The starting design was a nanobody that lay against a helix and the adjoining loop of its target, an iron chaperone (or one domain of it) from an unclassified Macrococcus.

Target sequence: MHKFDPFFDKLEDVNQLGKVQDLFEWVENTFPQLEREFKWNTPMYSDHGTFILGVSTAKAHISIAPENKTMERFKDKIEAAGYTQTAGLFKVKWKQEFDYNLLKEMIEYNIEDKKDVETFWRK

Starting nanobody: QVQLVESGGALVQPGGSLRLSCAASGFTVRNRGMRWYRQAPGKEREWVAGMAAGDGRTSYEDSVKGRFTISRDDARNTVYLQMNSLKPEDTAVYYCNVNLYRDYWGQGTQVTVSS

Computed backbone of the complex, before any changes:
């Protein structure tokens, strides 16, 4: 049983499901220390109990949420990758490719910057 | 199909060492993130160590850093956990884990550290 099964079960499009599963496998293969969290109907990853990354979907895109601090730090690289963004997340359209080098940089930043954070969210 | 088999667990005195093995079949360990977890009686399973796919970058839970080492033998398709300076609080069943669309776990190997 996969902790994200409730999320996968809502994705009826087989190509969208495959794309999301590929993203999660990449995260877990690259960062085996991250643990799955399923909170507020949203798949998330944590490190020693603190939030690192959240993923949700909409009709037109995947949303990737690395917290506001990380969004601000990587704002120009996110824009250069061709993704629209809000203060808290960026959007990858279903036909766009994931920029895995950028994702790796963001996750590495969060892991290091939050290494002493003991709460789920940044303070 | 996909199978993970842990071995090497034993009864050992504090300060001792053990090497656990996780023999994998049905996939190539180098291509996947590989993890060791442990579960003490009455406790939840906890992450201990991990090795990233490809480059083999390692990571450790704080209480085992400097004492435990995860390694990989790609030719034997096997992952190891070298455990040194063992303490009674390391007593647990140790599991290896891989995610291939879903979690796969071995049956576990018992490590008991007792004076």
């Amino acid at each position: 049983m996969h902790k994200f099964d409730p999320f996968f079960d809502k994705l009826e499009d087989v190509n969208q499901l495959g794309k999301v599963q590929d993203l999660f496998e990449w995260v877990e293969n690259t960062f085996p220390q991250l643990e799955r969290e399923f909170k507020w109907n949203t798949p998330m990853y944590s490190d020693h109990g603190t939030f690192i990354l959240g993923v949700s979907t909409a009709k037109a895109h995947i949303s990737i949420a690395p917290e506001n601090k990380t969004m601000e730090r990587f704002k120009d690289k996110i824009e250069a990758a061709g993704y629209t963004q809000t203060a808290g997340l960026f959007k990858v359209k279903w036909k766009q490719e994931f920029d895995y080098n950028l994702l790796k940089e963001m996750i590495e930043y969060n892991i290091e910057d939050k290494k002493d954070v003991e709460t789920f969210w940044r303070k | 199909q996909v199978q993970l088999v842990e071995s090497g667990g034993a009864l050992v005195q504090p300060g001792g060492s053990l090497r656990l093995s996780c023999a994998a079949s049905g996939f190539t360990v180098r291509n996947r993130g590989m993890r060791w977890y442990r579960q003490a009686p009455g406790k939840e399973r906890e992450w201990v160590a991990g090795m990233a796919a490809g480059d083999g970058r390692t990571s450790y839970e704080d209480s085992v850093k400097g004492r435990f080492t995860i390694s990989r033998d790609d030719a034997r398709n096997t992952v190891y956990l070298q455990m040194n300076s063992l303490k009674p609080e390391d007593t647990a069943v140790y599991y290896c884990n891989v995610n291939l669309y879903r979690d796969y776990w071995g049956q576990g190997t018992q490590v008991t550290v007792s004076s």

Residues are numbered sequentially along each chain, not by an antibody scheme. Every structure and binding effect described here came from computation, not experiment.

The nanobody's CDR1 reached the target's E25, E28, N29 and P32. CDR2 met target N29, T30 and Q33, the last also touched by framework residue W47. CDR3 lay along target Q21, E25 and E28, and its D103 formed a salt bridge with target R36. Each trial edited the baseline, meaning the best design up to that point.

Trial 1 made the edit R35W in CDR1. The arginine had hydrogen-bonded to the backbone of target E28 and P32 while resting against that proline. Introducing R35W lowered the predicted affinity, and the variant could not be placed reliably. Tryptophan's rigid ring probably could not reproduce the bonds of arginine's guanidinium group.

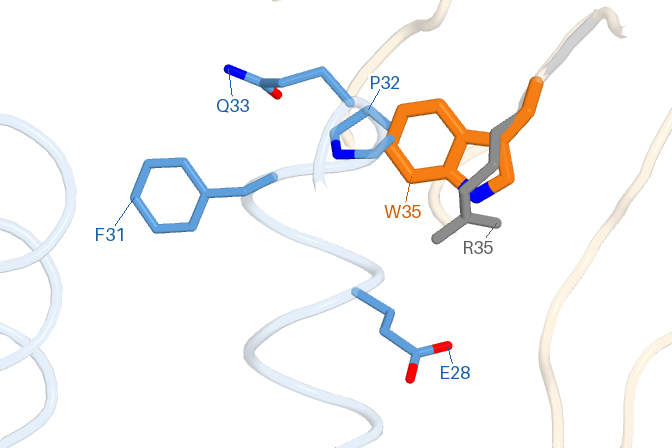
R35W overlaid on the earlier pose near target E28 and P32, with the old side chain gray, the new one orange and target residues blue. The close-ups each come from a single predicted structure, whose polar contacts are dashed; the discussion ignores those that don't recur across predictions.

Trial 2 combined S59G/Y101K. In CDR2, S59 had touched target Q33; in CDR3, Y101 had lain against target Q21 and E25, with a backbone hydrogen bond to E25. The variant showed reduced binding in the model and no dependable pose. Both edits may have removed useful contact surface, but their effects could not be separated.

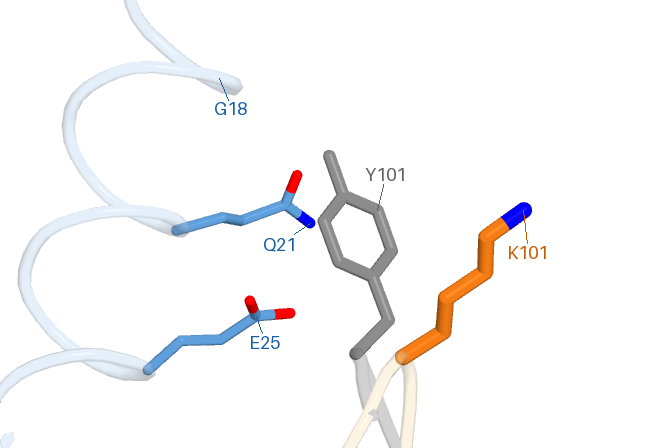
Y101K overlaid on the earlier pose, with target G18, Q21 and E25.

Trial 3, R35L/Y101G, replaced both the arginine bonded to the target backbone and the tyrosine covering target Q21 and E25. On the prediction, this variant may well have bound less tightly than the baseline. Its placement was uncertain. Leucine's side chain donates no hydrogen bonds and glycine has no side chain, so either could have been responsible.

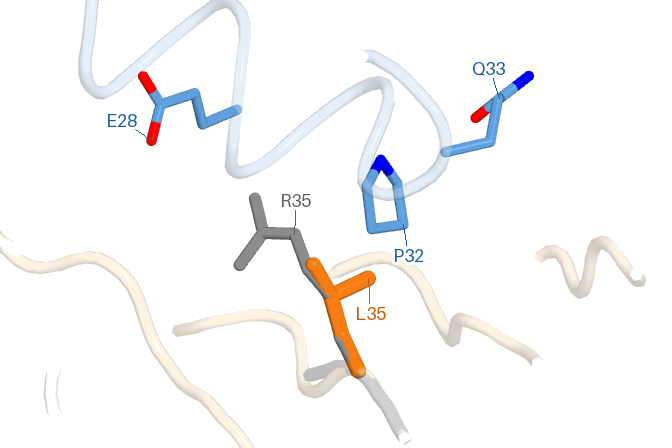
R35L overlaid on the earlier pose, with target E28, P32 and Q33.

Trial 4, R32L/R35K, changed two CDR1 arginines: R32, which formed a salt bridge with target E25, and R35, which held the backbone of target E28 and P32. Predicted affinity turned out lower, with no trustworthy pose. Lysine kept the charge at position 35 without arginine's forked geometry, but the lost salt bridge could equally have explained the result.

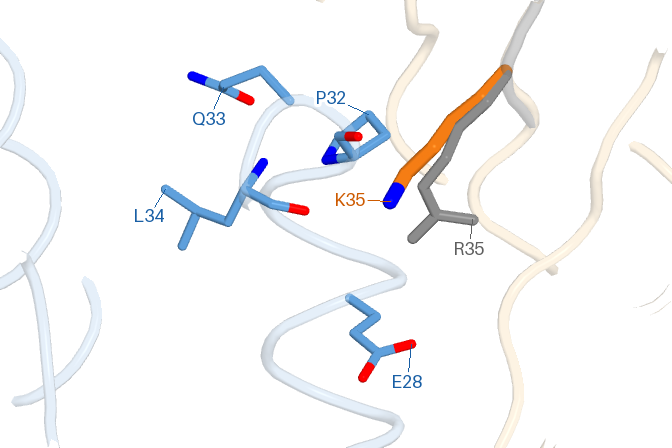
R35K overlaid on the earlier pose, with target E28, P32, Q33 and L34.

Trial 5 introduced G50P in CDR2, where the glycine only grazed target P32. Under this edit the modelled interface became neither appreciably stronger nor weaker, and the baseline stayed. The pose was doubtful, so the contacts offered no explanation.

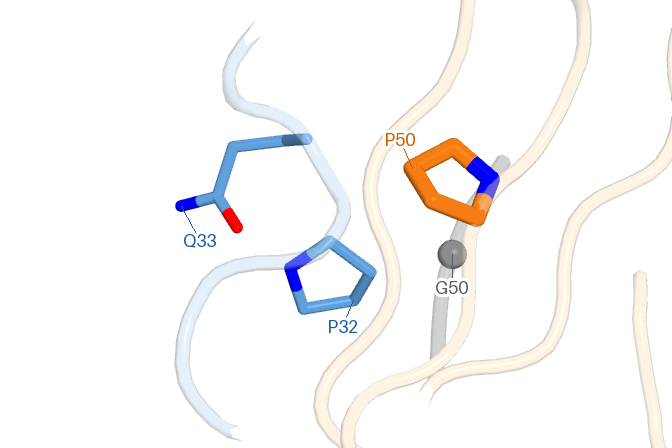
G50P beside target P32 and Q33.

Trial 6 paired A52N/Y101M. The CDR2 alanine had sat against target T30, and the tyrosine against target Q21 and E25. Per the model, binding moved downward, and no clear pose emerged. Asparagine may have crowded T30, or flexible methionine may have been a poor substitute for a flat ring.

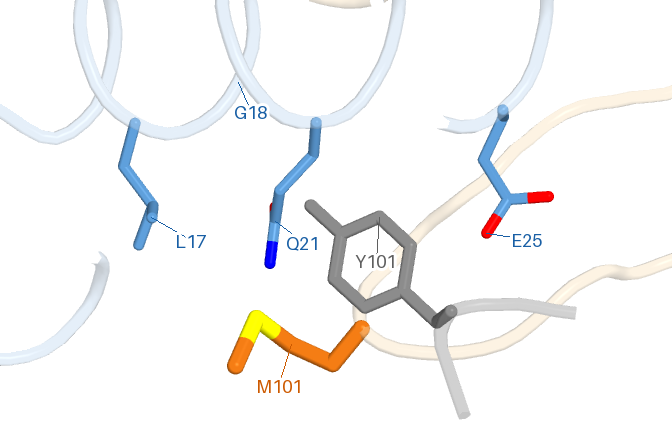
Y101M with target L17, G18, Q21 and E25.

Trial 7 made G50W, again at the glycine just within reach of target P32. Introducing tryptophan lowered the predicted affinity and left the pose unresolved. Since proline had been roughly neutral, the site plausibly had room for a compact residue but not a large ring system.

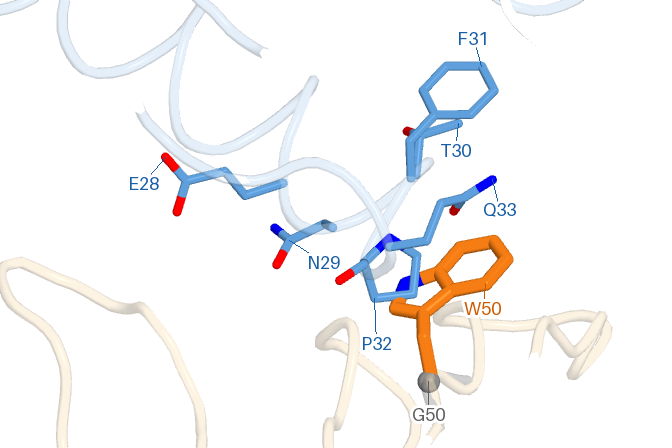
G50W overlaid on the earlier pose, with the target stretch from E28 to Q33.

Trial 8 made R57S in CDR2. The arginine had hydrogen-bonded to the backbone of target T30, but also lay close to the positively charged target K104. The variant showed improved predicted binding and became the baseline. Serine made no lasting contact with the target, which suggested that relieving charge repulsion was worth more than the lost hydrogen bond.

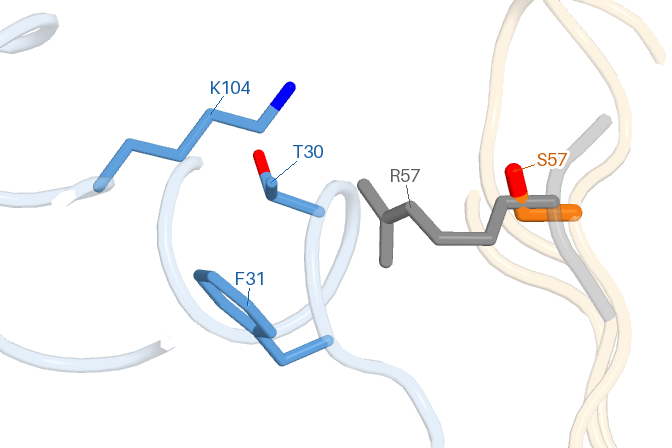
R57S with target T30, F31 and K104.

Trial 9 made R35I. In the new baseline, this arginine formed a salt bridge with target E28 in addition to its backbone bonds and its contact with target P32. Taken alone, R35I was predicted to bind far less tightly, and it could not be positioned with confidence. Like tryptophan, isoleucine lacked the charge and multiple hydrogen-bond donors that this site appeared to need.

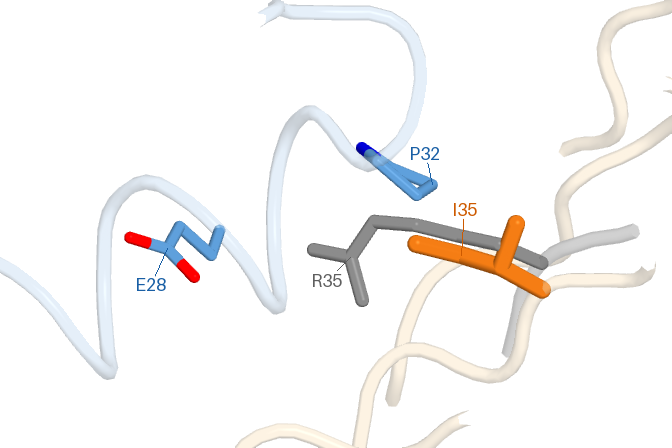
R35I with target E28 and P32.

Trial 10 combined A53P/Y101R. In CDR2, A53 had rested on target N29 and shared a backbone-to-backbone hydrogen bond with it. Y101, still against target Q21 and E25, now hydrogen-bonded to target D22 as well as E25. Computed affinity turned out lower.

R101 formed a salt bridge with target D22, bonded to the backbone of target G18 and kept a backbone bond to E25. P53, however, only brushed N29, and binder Y37 lost its contacts with target E35. Proline has no backbone NH to donate, so the missing N29 bond was a plausible cause, though neither edit was tested alone.

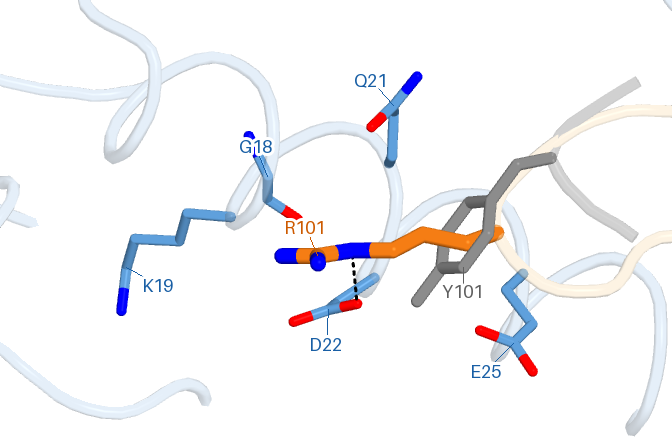
Y101R with target G18, Q21, D22 and E25.

Trial 11 made S59K, replacing the small residue that touched target Q33. Under this edit the predicted interface became much weaker, with no reliable pose. A long, charged side chain may have been hard to accommodate against the target loop.

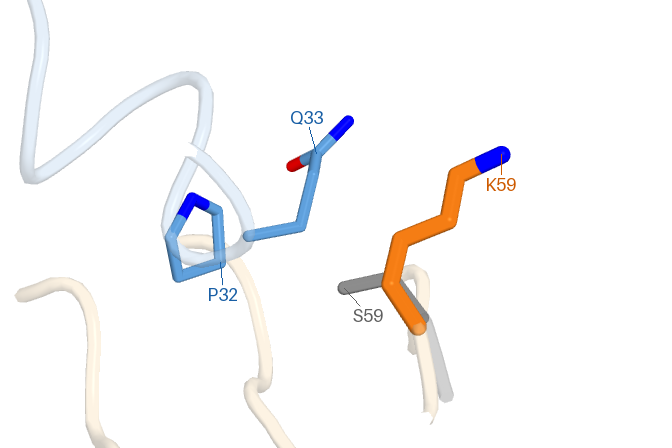
S59K beside target P32 and Q33.

Trial 12 made R32S, changing the binder arginine that paired with target E25. Per the model, binding moved sharply downward, and the pose became uncertain. Serine was too short and uncharged to replace the salt bridge, on which this baseline apparently depended.

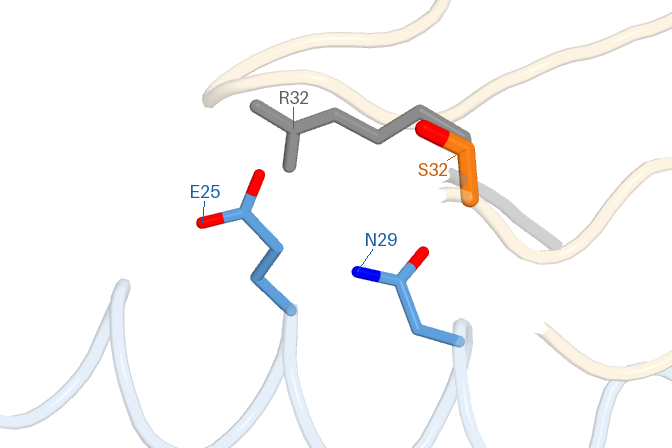
R32S with target E25 and N29.

Trial 13 made N99Y in CDR3, where the asparagine had hydrogen-bonded to target E28. Introducing N99Y greatly raised the predicted affinity, and it was carried forward alongside R57S. The tyrosine lay against target H2, E25, E28 and R36 and hydrogen-bonded to H2. Its ring probably filled space that asparagine had left open. That gain evidently outweighed the loss of binder Y37's contacts with target E35 and a new proximity between the like charges of binder R35 and target R36.

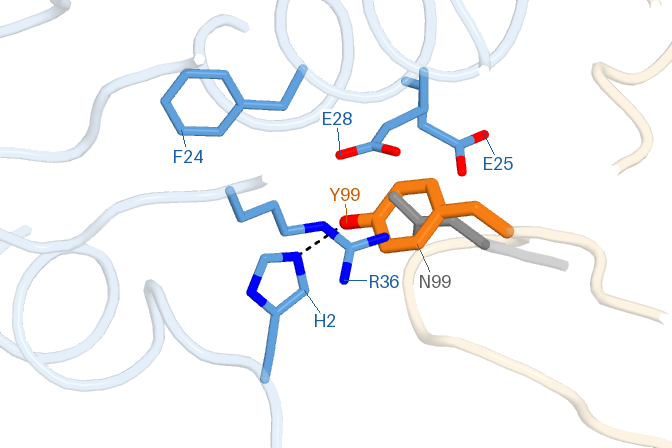
N99Y with target H2, F24, E25, E28 and R36.

Trial 14, Y99F, removed only the hydroxyl from the tyrosine bonded to target H2. The variant showed reduced binding in the model. Phenylalanine kept the ring's contacts with target H2, E25, E28 and R36 but lost the hydrogen bond, implying that the hydroxyl itself contributed.

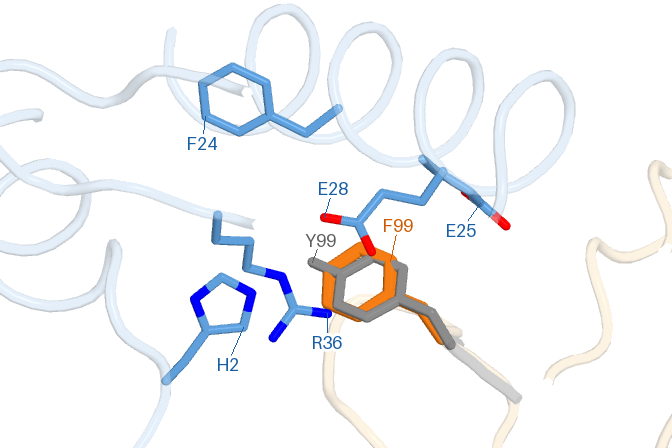
Y99F with target H2, E25, E28 and R36.

Trial 15 repeated R32S, now with Y99 present and the binder arginine still paired with target E25. By the prediction, this variant may well have bound about as tightly as the baseline, which kept R32. Serine made only glancing contact with target N29. The contrast with trial 12 suggested that Y99 anchored the interface well enough to make the salt bridge dispensable: an edit's cost can depend on the rest of the design.

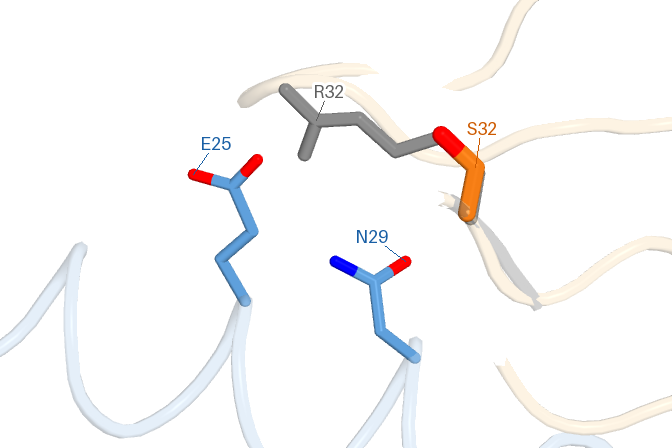
R32S in the Y99 design, with target E25 and N29.

Trial 16 made Y99W, exchanging the tyrosine that spanned target H2, E25, E28 and R36. Predicted affinity turned out lower. Tryptophan met target F24, E25 and E28 but no longer engaged H2 or R36, so shape and donor position seemed to matter more than aromatic size.

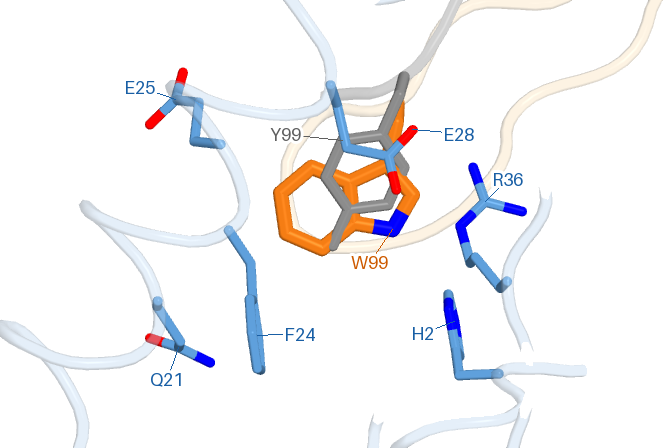
Y99W with target H2, F24, E25, E28 and R36.

Trial 17 made Y99V at the same tyrosine, with its ring contacts and bond to target H2. Under this edit the modelled interface became weaker. Valine scarcely reached target E28, N29 and R36, and binder R35 lost its salt bridge with E28, though it also moved clear of R36. The side chain was probably too short to fill the site.

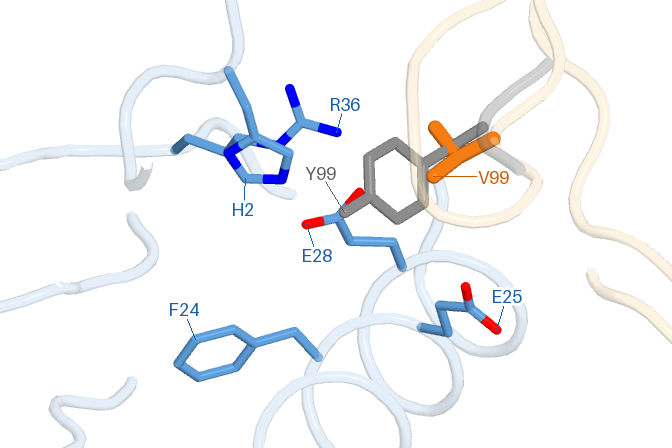
Y99V with target H2, E25, E28 and R36.

Trial 18 combined A52S/L100K. A52 had rested against target T30, while L100 in CDR3 had only skimmed target E25. Per the model, binding moved upward, and both edits were kept. S52 gained a hydrogen bond to the T30 backbone, and K100 remained in marginal contact with E25. The new bond was a plausible contributor, as was added positive charge near an acidic helix, but neither edit could be credited alone.

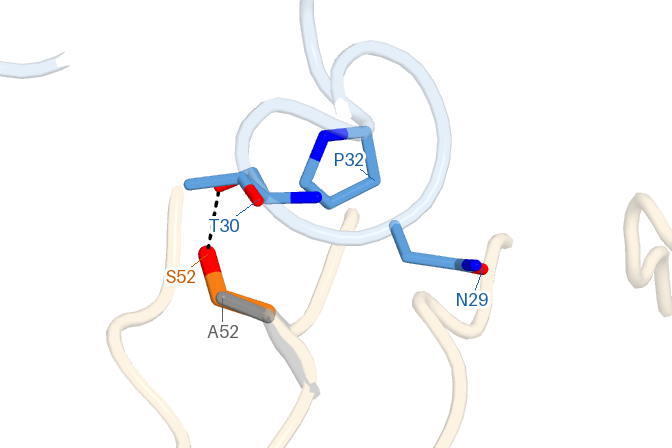
A52S with target N29, T30 and P32.

The best design overall carried A52S/R57S/N99Y/L100K. It was predicted to bind far better than the starting nanobody, with a confidently modelled interface.

Final nanobody: QVQLVESGGALVQPGGSLRLSCAASGFTVRNRGMRWYRQAPGKEREWVAGMSAGDGSTSYEDSVKGRFTISRDDARNTVYLQMNSLKPEDTAVYYCNVYKYRDYWGQGTQVTVSS

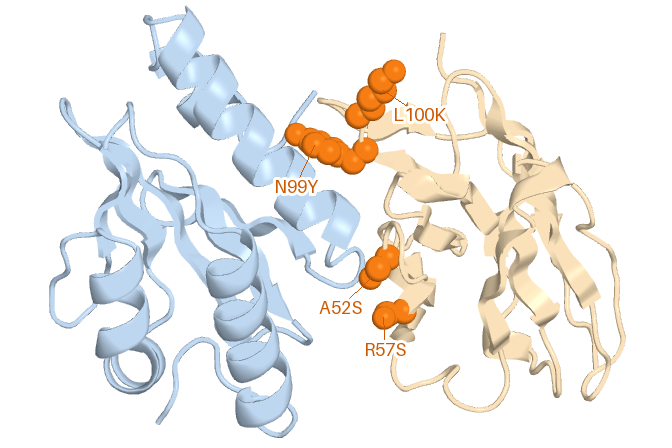
The final complex, with the target pale blue, the binder pale orange and side chains that differ from the start as orange spheres.

The predictions favored a binder built on two residues. One was arginine at position 35, pairing with target E28 and bonding to the backbone of E28 and P32. The other was tyrosine at 99, with its ring against target E25, E28 and R36 and its hydroxyl reaching H2; phenylalanine, tryptophan and valine all fell short. Around these, the best design kept backbone bonds from binder G33 and A53 to target N29, a salt bridge from binder D103 to target R36, and binder Y101 against target Q21 and E25, although Y101 was never changed alone. Arginine at 32 mattered greatly before Y99 arrived and little afterward.

In CDR2 the predictions favored small side chains, with serine at 52, 57 and 59. They argued against a bulky residue at 50, lysine at 59, positive charge at 57 beside target K104, hydrophobic replacements at 35 and, more tentatively, proline at 53.